# Nanobody variants against an Anaerostipes DUF6673 protein

The binder covered a mostly helical surface of a DUF6673 domain-containing protein from Anaerostipes, where hydrophobic side chains lay between an acidic stretch and a run of asparagines and lysines.

Target sequence: MSQRDDIRIWKINGQEFEFDLADADVLESMLKTFEIMDEEQKKLQKAGATVAFVRDYCNTYYRMFDNLFGPGTGDKIFGGKHNIRVCEETADDFIAFANRQVEKVNQRRNAKNQKYYPGKNQKNKSKYYGNRR

Starting nanobody (VHH): QVQLQESGGGLVQAGGSLRLSCAASERTSSIKAMGWFRQAPGREREFLAQIGRILPLTYYAESVKDRTTISRDNAKNTVYLEMNNLNADDTGIYFCAAGSSNDIEDPDDVDYWGQGTQVTVSS

Predicted starting complex, target first:
């Protein structure tokens, strides 16, 4: 592991985080985390520009990384700073990293002609898993 | 409220390729998947392909998987369909679709439809 070969390790600001979309819990966490963040940011846009908007918006990224990698992760990555550009650029970096894994998942599933299973979840997600019904 | 606009339809020679685009009017947190259907005259809408919004996980109908590619450009809120080796059976109206489910293969799970773009394959 002397190069940047490990597709499962996200490196940012001297930190390293394991993230493996082949793990059902990781996949589920990713999908839920971004759904939550999207809802939080939607509420902020609906409330309009306030004195606290910049801080509140950045905090959605802190929570995103805390949800993905555990409490305190946002503090480790952002160092207590609330800079919109830094938050967005960091998230873009993570998304690019995650997408490299998605390409491999798609290749394997296309070869098997199977939908990808995001985990053993609730019934309301069963349509993606329940092709046999 | 999301509006979907397809483009890239028209007349194509048999053996040729189509490249369709679908632009969403806005990014919305409720949409989890986007995809493509088609409808030949007198037939039901047929699922072709879908791609996830958060993660670009793809899925294709078995009948077209070997000649079809779905992709996206997040910066433009746009998804693309490329289909090769067209034949007369590919003639129909191609619809962009989006849903709040991760799985939109069933048209009942589609929340937003585009108006459709005609593709006609000549021999």
């Amino acid at each position: 592991m002397s190069q940047r070969d490990d597709i499962r390790i996200w490196k940012i600001n001297g930190q390293e985080f394991e993230f493996d979309l082949a793990d059902a819990d990781v996949l589920e966490s990713m999908l839920k985390t971004f759904e939550i963040m999207d809802e939080e940011q939607k509420k902020l846009q609906k409330a309009g520009a306030t004195v606290a908007f910049v801080r509140d918006y950045c905090n959605t990224y802190y929570r995103m990384f805390d949800n993905l990698f555990g409490p305190g992760t946002g503090d480790k990555i952002f160092g207590g700073k609330h800079n919109i550009r830094v938050c967005e650029e960091t998230a873009d970096d993570f998304i690019a990293f995650a997408n490299r894994q998605v390409e491999k998942v798609n290749q394997r599933r296309n070869a098997k002609n199977q939908k990808y299973y995001p985990g053993k979840n609730q019934k309301n997600k069963s349509k993606y898993y329940g092709n046999r019904r | 409220q999301v509006q979907l606009q397809e483009s890239g339809g028209g007349l194509v020679q048999a053996g040729g390729s189509l490249r369709l685009s679908c632009a969403a009017s806005e990014r919305t947190s409720s949409i989890k998947a986007m995809g493509w259907f088609r409808q030949a005259p007198g037939r039901e809408r047929e699922f072709l392909a879908q791609i996830g919004r958060i993660l670009p996980l793809t899925y294709y109908a078995e009948s077209v998987k070997d000649r079809t590619t779905i992709s996206r450009d997040n910066a433009k809120n746009t998804v693309y369909l490329e289909m090769n080796n067209l034949n007369a059976d590919d003639t129909g109206i191609y619809f962009c679709a989006a849903g709040s489910s991760n799985d939109i293969e069933d048209p009942d799970d589609v929340d937003y439809w585009g108006q459709g773009t005609q593709v006609t394959v000549s021999s």

All structures and binding changes were computed, and none was checked by experiment. Residues are numbered sequentially along each chain, not by an antibody scheme, and every mutation was in the binder.

## 1. D103Y/D106S

In the binder's CDR3, Asp103 formed a salt bridge with target Lys115, while Asp106 only grazed target Lys127. With both mutations, engagement with the target was predicted to be severely impaired. No reliable pose emerged, and the starting design remained the running best. Removing two negative charges near lysines may have hurt, but neither mutation could be blamed individually.

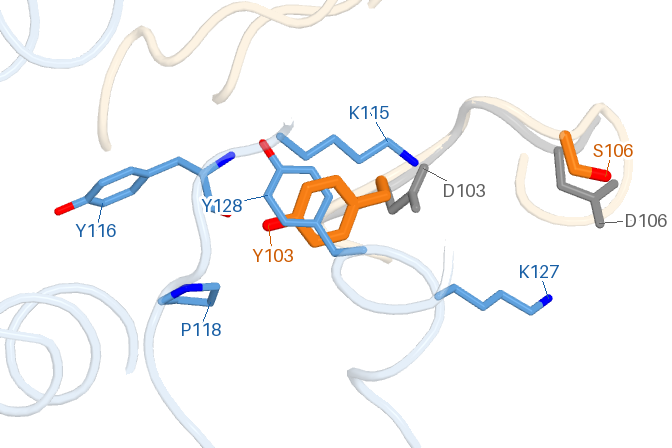
D103Y/D106S laid onto the earlier pose near target Lys115 and Lys127, with old side chains gray, new ones orange and target residues blue. These views use one predicted model apiece and draw its polar contacts as dashes; the text goes by what most predictions agree on, which may be fewer bonds.

## 2. L57V

Binder Leu57, in CDR2, rested against target Val102, Val105 and Tyr116. In the L57V variant, the modelled interaction was greatly weakened. The binder could not be placed with confidence. Valine is shorter and branches closer to the backbone, so it may have failed to reach this hydrophobic patch.

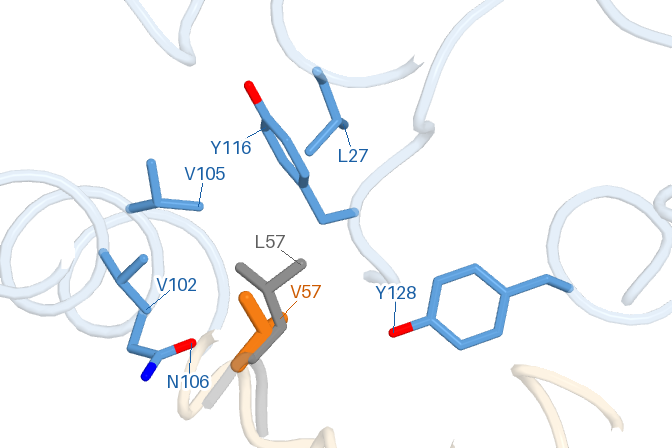
L57V laid onto the earlier pose, with target Val102, Val105 and Tyr116.

## 3. P56T

Binder Pro56, in CDR2, lay against target Asn99 and Val102 and made a backbone hydrogen bond to Asn106. Put simply, P56T was predicted to make the binder stick more tightly, and it entered the running best.

Thr56 kept the bond to target Asn106 and bonded to Asn99 through both backbone and side chain. Binder Ile54 also gained a backbone bond to Asn99, and binder Leu55 reached target Ala98, although both lost target Leu31. Threonine has a backbone NH and a hydroxyl that proline lacks, which probably suited the asparagine's amide.

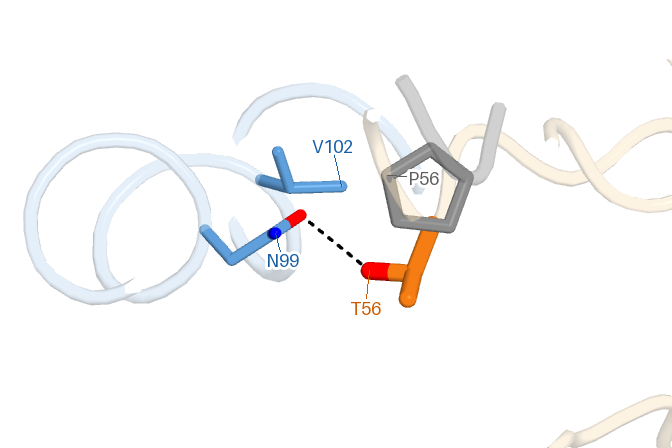
P56T beside target Asn99 and Val102.

## 4. N102Y

Binder Asn102, in CDR3, touched target Tyr117. With N102Y, engagement was expected to be preserved, and the running best stood. The tyrosine lay against target Leu31 and hydrogen-bonded to its backbone, while binder Leu57 lost target Leu27 and binder Tyr59 lost target Asn113. Gains and losses may have cancelled.

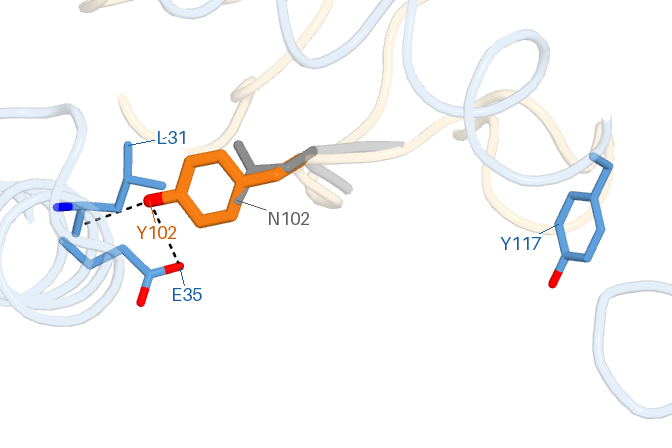
N102Y with target Leu31, Glu35 and Tyr117.

## 5. L55I

Binder Leu55, in CDR2, nestled among target Leu21, Met30, Ala98 and Val102. In the L55I variant, the computed interaction was weakened. The pose shifted, and Ile55 touched target Met30 and Phe34. The two side chains are equal in size, so isoleucine's branching probably fitted this hydrophobic pocket less well.

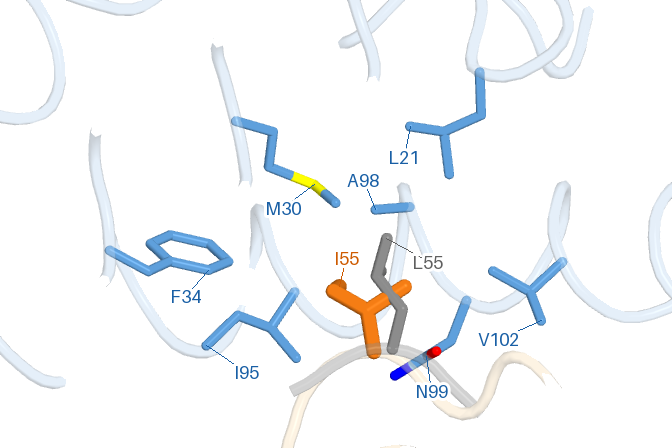
L55I among target Leu21, Met30, Phe34, Ala98 and Val102.

## 6. Y59P/D103S

Binder Tyr59, in CDR2, lay along target Asn113, Gln114 and Lys115, and binder Asp103 paired with that lysine. Together, the mutations were predicted to make the binder stick far less tightly. No dependable pose was found. Proline may have distorted the strand leaving CDR2, though its effect could not be separated from the loss of charge.

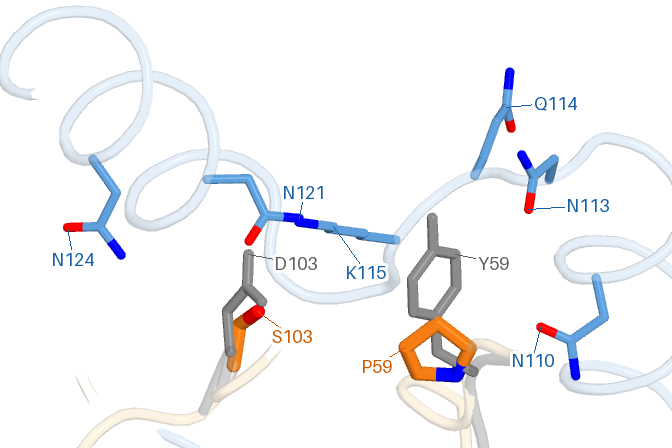
Y59P/D103S laid onto the earlier pose, near target Asn113, Gln114 and Lys115.

## 7. L55I/S101T

Binder Leu55 contacted target Leu21, Met30, Ala98 and Val102, whereas Ser101 in CDR3 had no stable partner on the target. When the binder took on both mutations, its predicted engagement was impaired. Ile55 again met target Met30 and Phe34 in a shifted pose, Thr101 found no lasting contact, and binder Tyr59 lost target Asn113. The resemblance to L55I alone suggested that isoleucine was responsible.

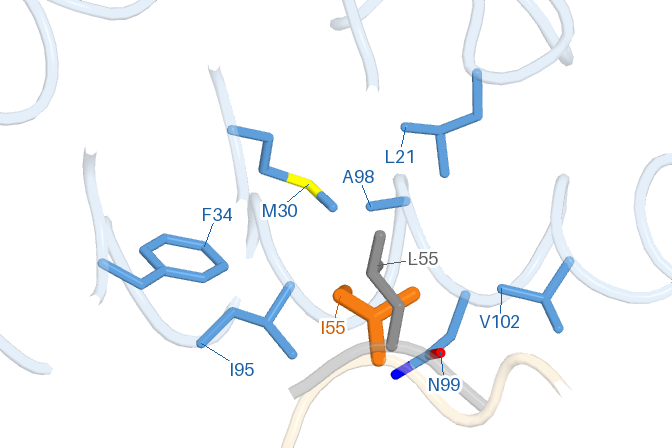
L55I with target Met30, Phe34, Ala98 and Val102.

## 8. N102R

Binder Asn102 still leaned on target Tyr117. In the N102R variant, the modelled interaction was strengthened, and the mutation joined P56T in the running best.

Arg102 formed salt bridges with target Glu28 and Glu35 and lay against Leu31 between them. Binder Leu55 regained target Leu31, while binder Tyr59 lost target Asn113. Tyrosine at position 102 had also reached Leu31 without benefit, so pairing a positive charge with the acidic helix was the likely advantage.

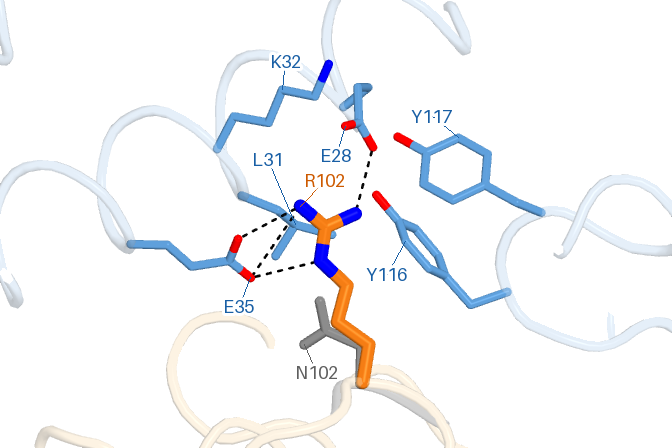
N102R with target Glu28, Leu31, Glu35 and Tyr117.

## 9. E105D

Binder Glu105, in CDR3, lay against target Lys115 and formed a salt bridge with it. In short, E105D was expected to leave the binder sticking much as before, and it was not kept. The shorter aspartate lost the packing but held the salt bridge, suggesting that the exact length mattered little.

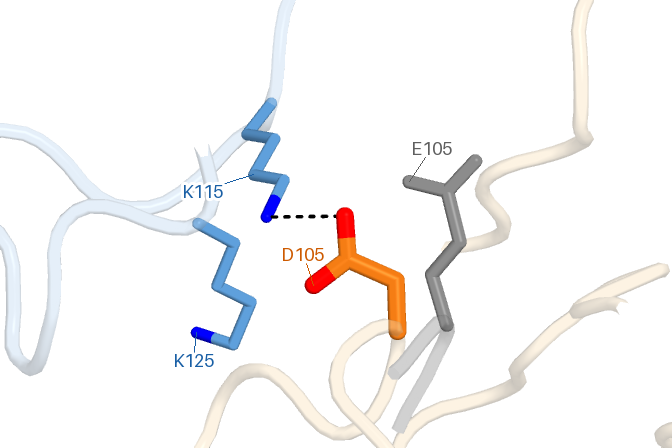
E105D near target Lys115 and Lys125.

## 10. Y59F

Binder Tyr59 now touched target Gln114 and Lys115. With Y59F, predicted engagement was preserved, leaving the running best unchanged. The binder moved, and Phe59 settled against target Arg109. The tyrosine hydroxyl appeared dispensable.

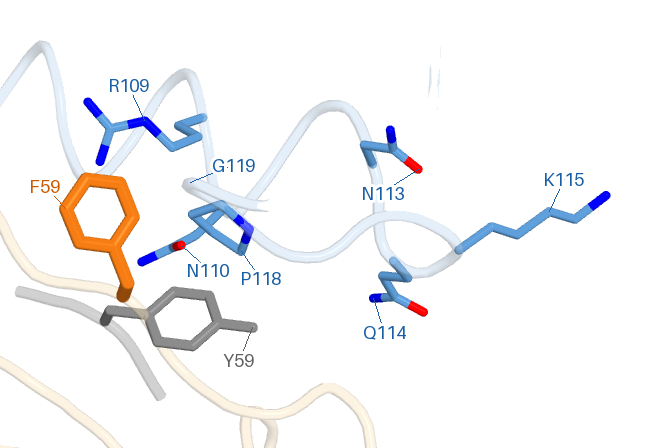
Y59F with target Arg109, Gln114 and Lys115.

## 11. L57F

In the running best, binder Leu57 contacted target Val105. In the L57F variant, the computed interaction was preserved, and leucine was retained. Phe57 reached target Leu27, Val102, Val105 and Tyr116, but the pose shifted and binder Arg102 lost its salt bridge to target Glu28. Taken with L57V, this suggested that the position tolerated a larger side chain better than a smaller one.

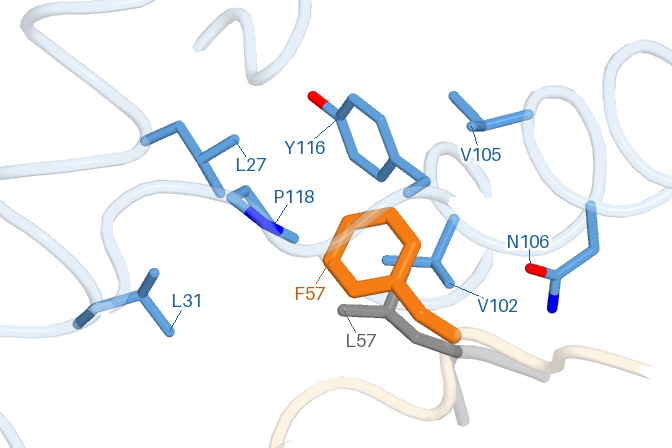
L57F among target Leu27, Val102, Val105 and Tyr116.

## 12. I54R/L55F

In CDR2, binder Ile54 touched target Phe34 and made a backbone bond to Asn99, while binder Leu55 contacted target Leu21, Met30, Leu31, Ala98 and Val102. Put simply, the pair was predicted to make the binder stick more tightly, and both were carried forward.

Arg54 kept the old contacts, added target Ile95 and formed a salt bridge with Asp38. Phe55 sat among target Met30, Leu31, Phe34, Ile95 and Ala98. Binder Gln50 and Thr58 gained hydrogen bonds to target Tyr117 and Asn106 respectively, and binder Leu57 reached target Leu31. The new charge pair, a better-filled pocket or both could explain the gain, since neither mutation was tried alone.

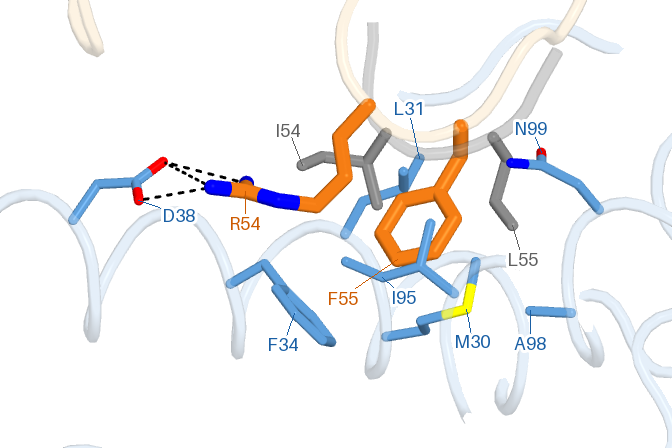
I54R/L55F with target Met30, Leu31, Phe34, Asp38 and Ile95.

## 13. Y59H

In the new running best, binder Tyr59 lay against target Arg109 and Tyr117. With Y59H, engagement was expected to be preserved, and tyrosine stayed. His59 only brushed Arg109 in an altered pose. Binder Gln50 lost its bond to target Tyr117, and binder Asp103 and Glu105 lost salt bridges to their current partner, target Lys120. These contacts apparently contributed little.

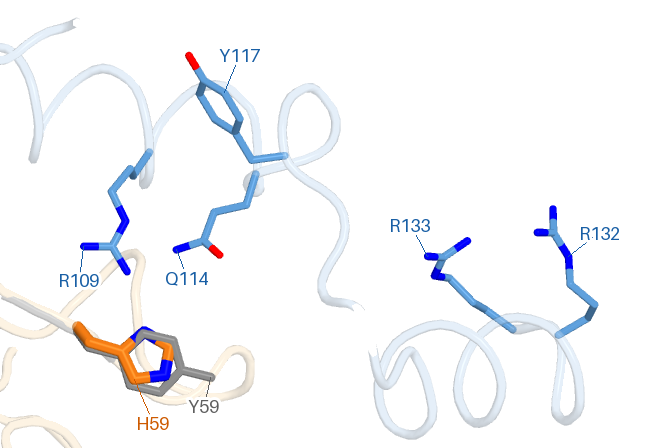
Y59H near target Arg109 and Tyr117.

## 14. G52V

Binder Gly52, in CDR2, made only glancing contact with target Tyr117. In the G52V variant, the predicted interaction was weakened. Val52 scarcely reached target Leu31 and Tyr117, while binder Thr58 lost its packing against target Asn106 and binder Glu105 its salt bridge to target Lys120. Glycine's small size or flexibility may have helped the loop seat itself.

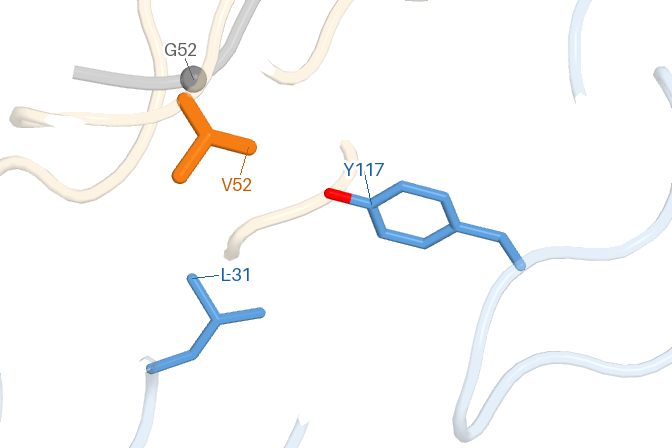
G52V beside target Leu31 and Tyr117.

## 15. D103Q

Binder Asp103 rested against target Lys120 in a salt bridge. D103Q was predicted to leave the binder sticking about as before, and it was not adopted. Gln103 had no steady partner and the pose moved. The links from binder Gln50 to target Tyr117 and from binder Glu105 to target Lys120 disappeared, while binder Thr58 gained a hydrogen bond to target Asn110. The charge at position 103 thus seemed dispensable, at least in this background.

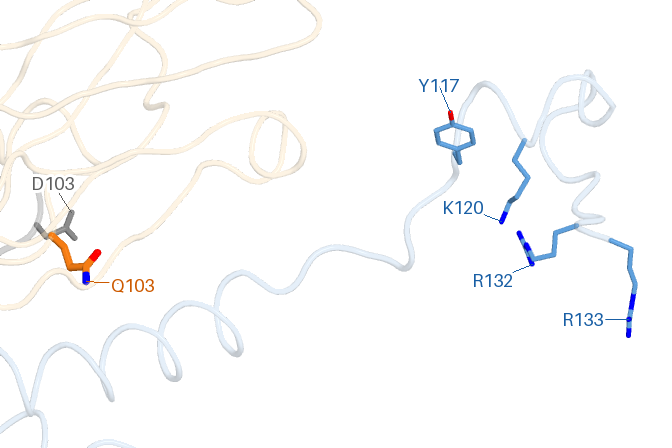
D103Q near target Tyr117 and Lys120.

## 16. D109E

Binder Asp109, in CDR3, formed a salt bridge with target Lys123. With D109E, modelled engagement was preserved, and the running best held. Glu109 made no persistent contact in the shifted pose, and binder Gln50 and Glu105 again lost their bonds to target Tyr117 and Lys120. This edge of the interface appeared forgiving.

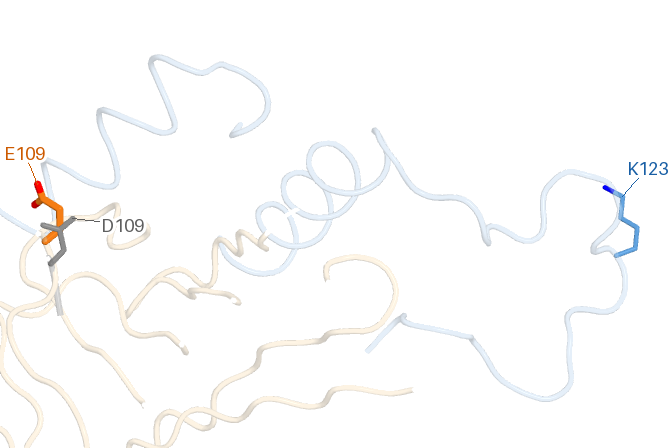
D109E with target Lys123.

## 17. F55G/D103N

Binder Phe55 occupied the pocket lined by target Met30, Leu31, Phe34, Ile95 and Ala98, and binder Asp103 paired with target Lys120. In the F55G/D103N variant, the computed interaction was greatly weakened. No trustworthy pose remained. Because D103Q had been tolerated, emptying the pocket was the likelier cause, although F55G was not tested alone.

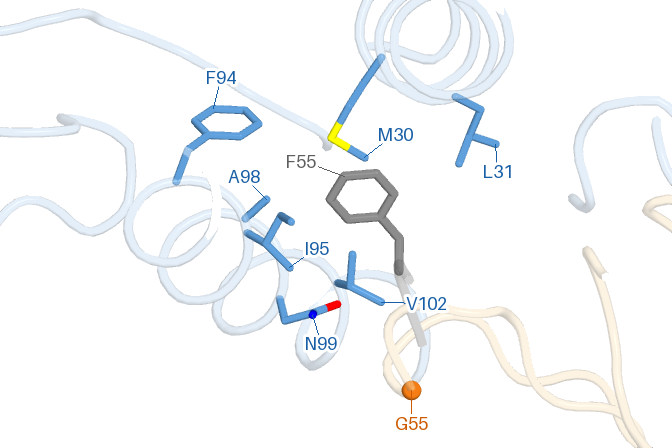
F55G laid onto the earlier pose, among target Met30, Leu31, Ile95 and Ala98.

## The final design and what the target favored

The overall best was variant 12, carrying I54R/L55F/P56T/N102R. Its interface was confidently modelled, and its predicted binding was far better than that of the starting design.

Final sequence: QVQLQESGGGLVQAGGSLRLSCAASERTSSIKAMGWFRQAPGREREFLAQIGRRFTLTYYAESVKDRTTISRDNAKNTVYLEMNNLNADDTGIYFCAAGSSRDIEDPDDVDYWGQGTQVTVSS

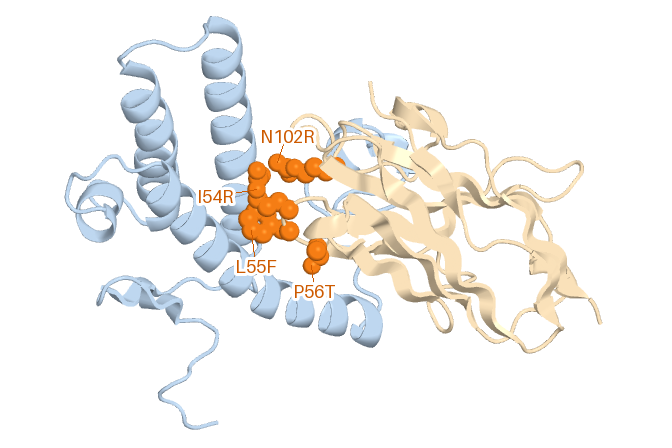
The whole final complex, with the target pale blue, the binder pale orange and side chains that differ from the start as orange spheres.

The predictions favored an interface carried by binder positions 54 to 58 and 102. Position 55 suited a large hydrophobic side chain, either leucine or, alongside Arg54, phenylalanine. Position 57 accepted leucine or phenylalanine. Threonine was preferred to proline at 56, where it hydrogen-bonded to target Asn99 and, like binder Thr58, to Asn106.

Along the target's acidic helix, the predictions favored long, positively charged side chains. The clearest case was binder Arg102, which spanned target Glu28 and Glu35. Binder Lys32 also paired with Glu35, and binder Arg53 and Arg54 with target Asp38. Single mutations at binder positions 59, 103, 105 and 109 made little predicted difference, even when salt bridges were lost.

The predictions argued against valine at binder positions 52 and 57 and isoleucine at 55. Glycine at 55, proline at 59 and the joint replacement of Asp103 and Asp106 also looked best avoided, though that evidence came only from double mutations.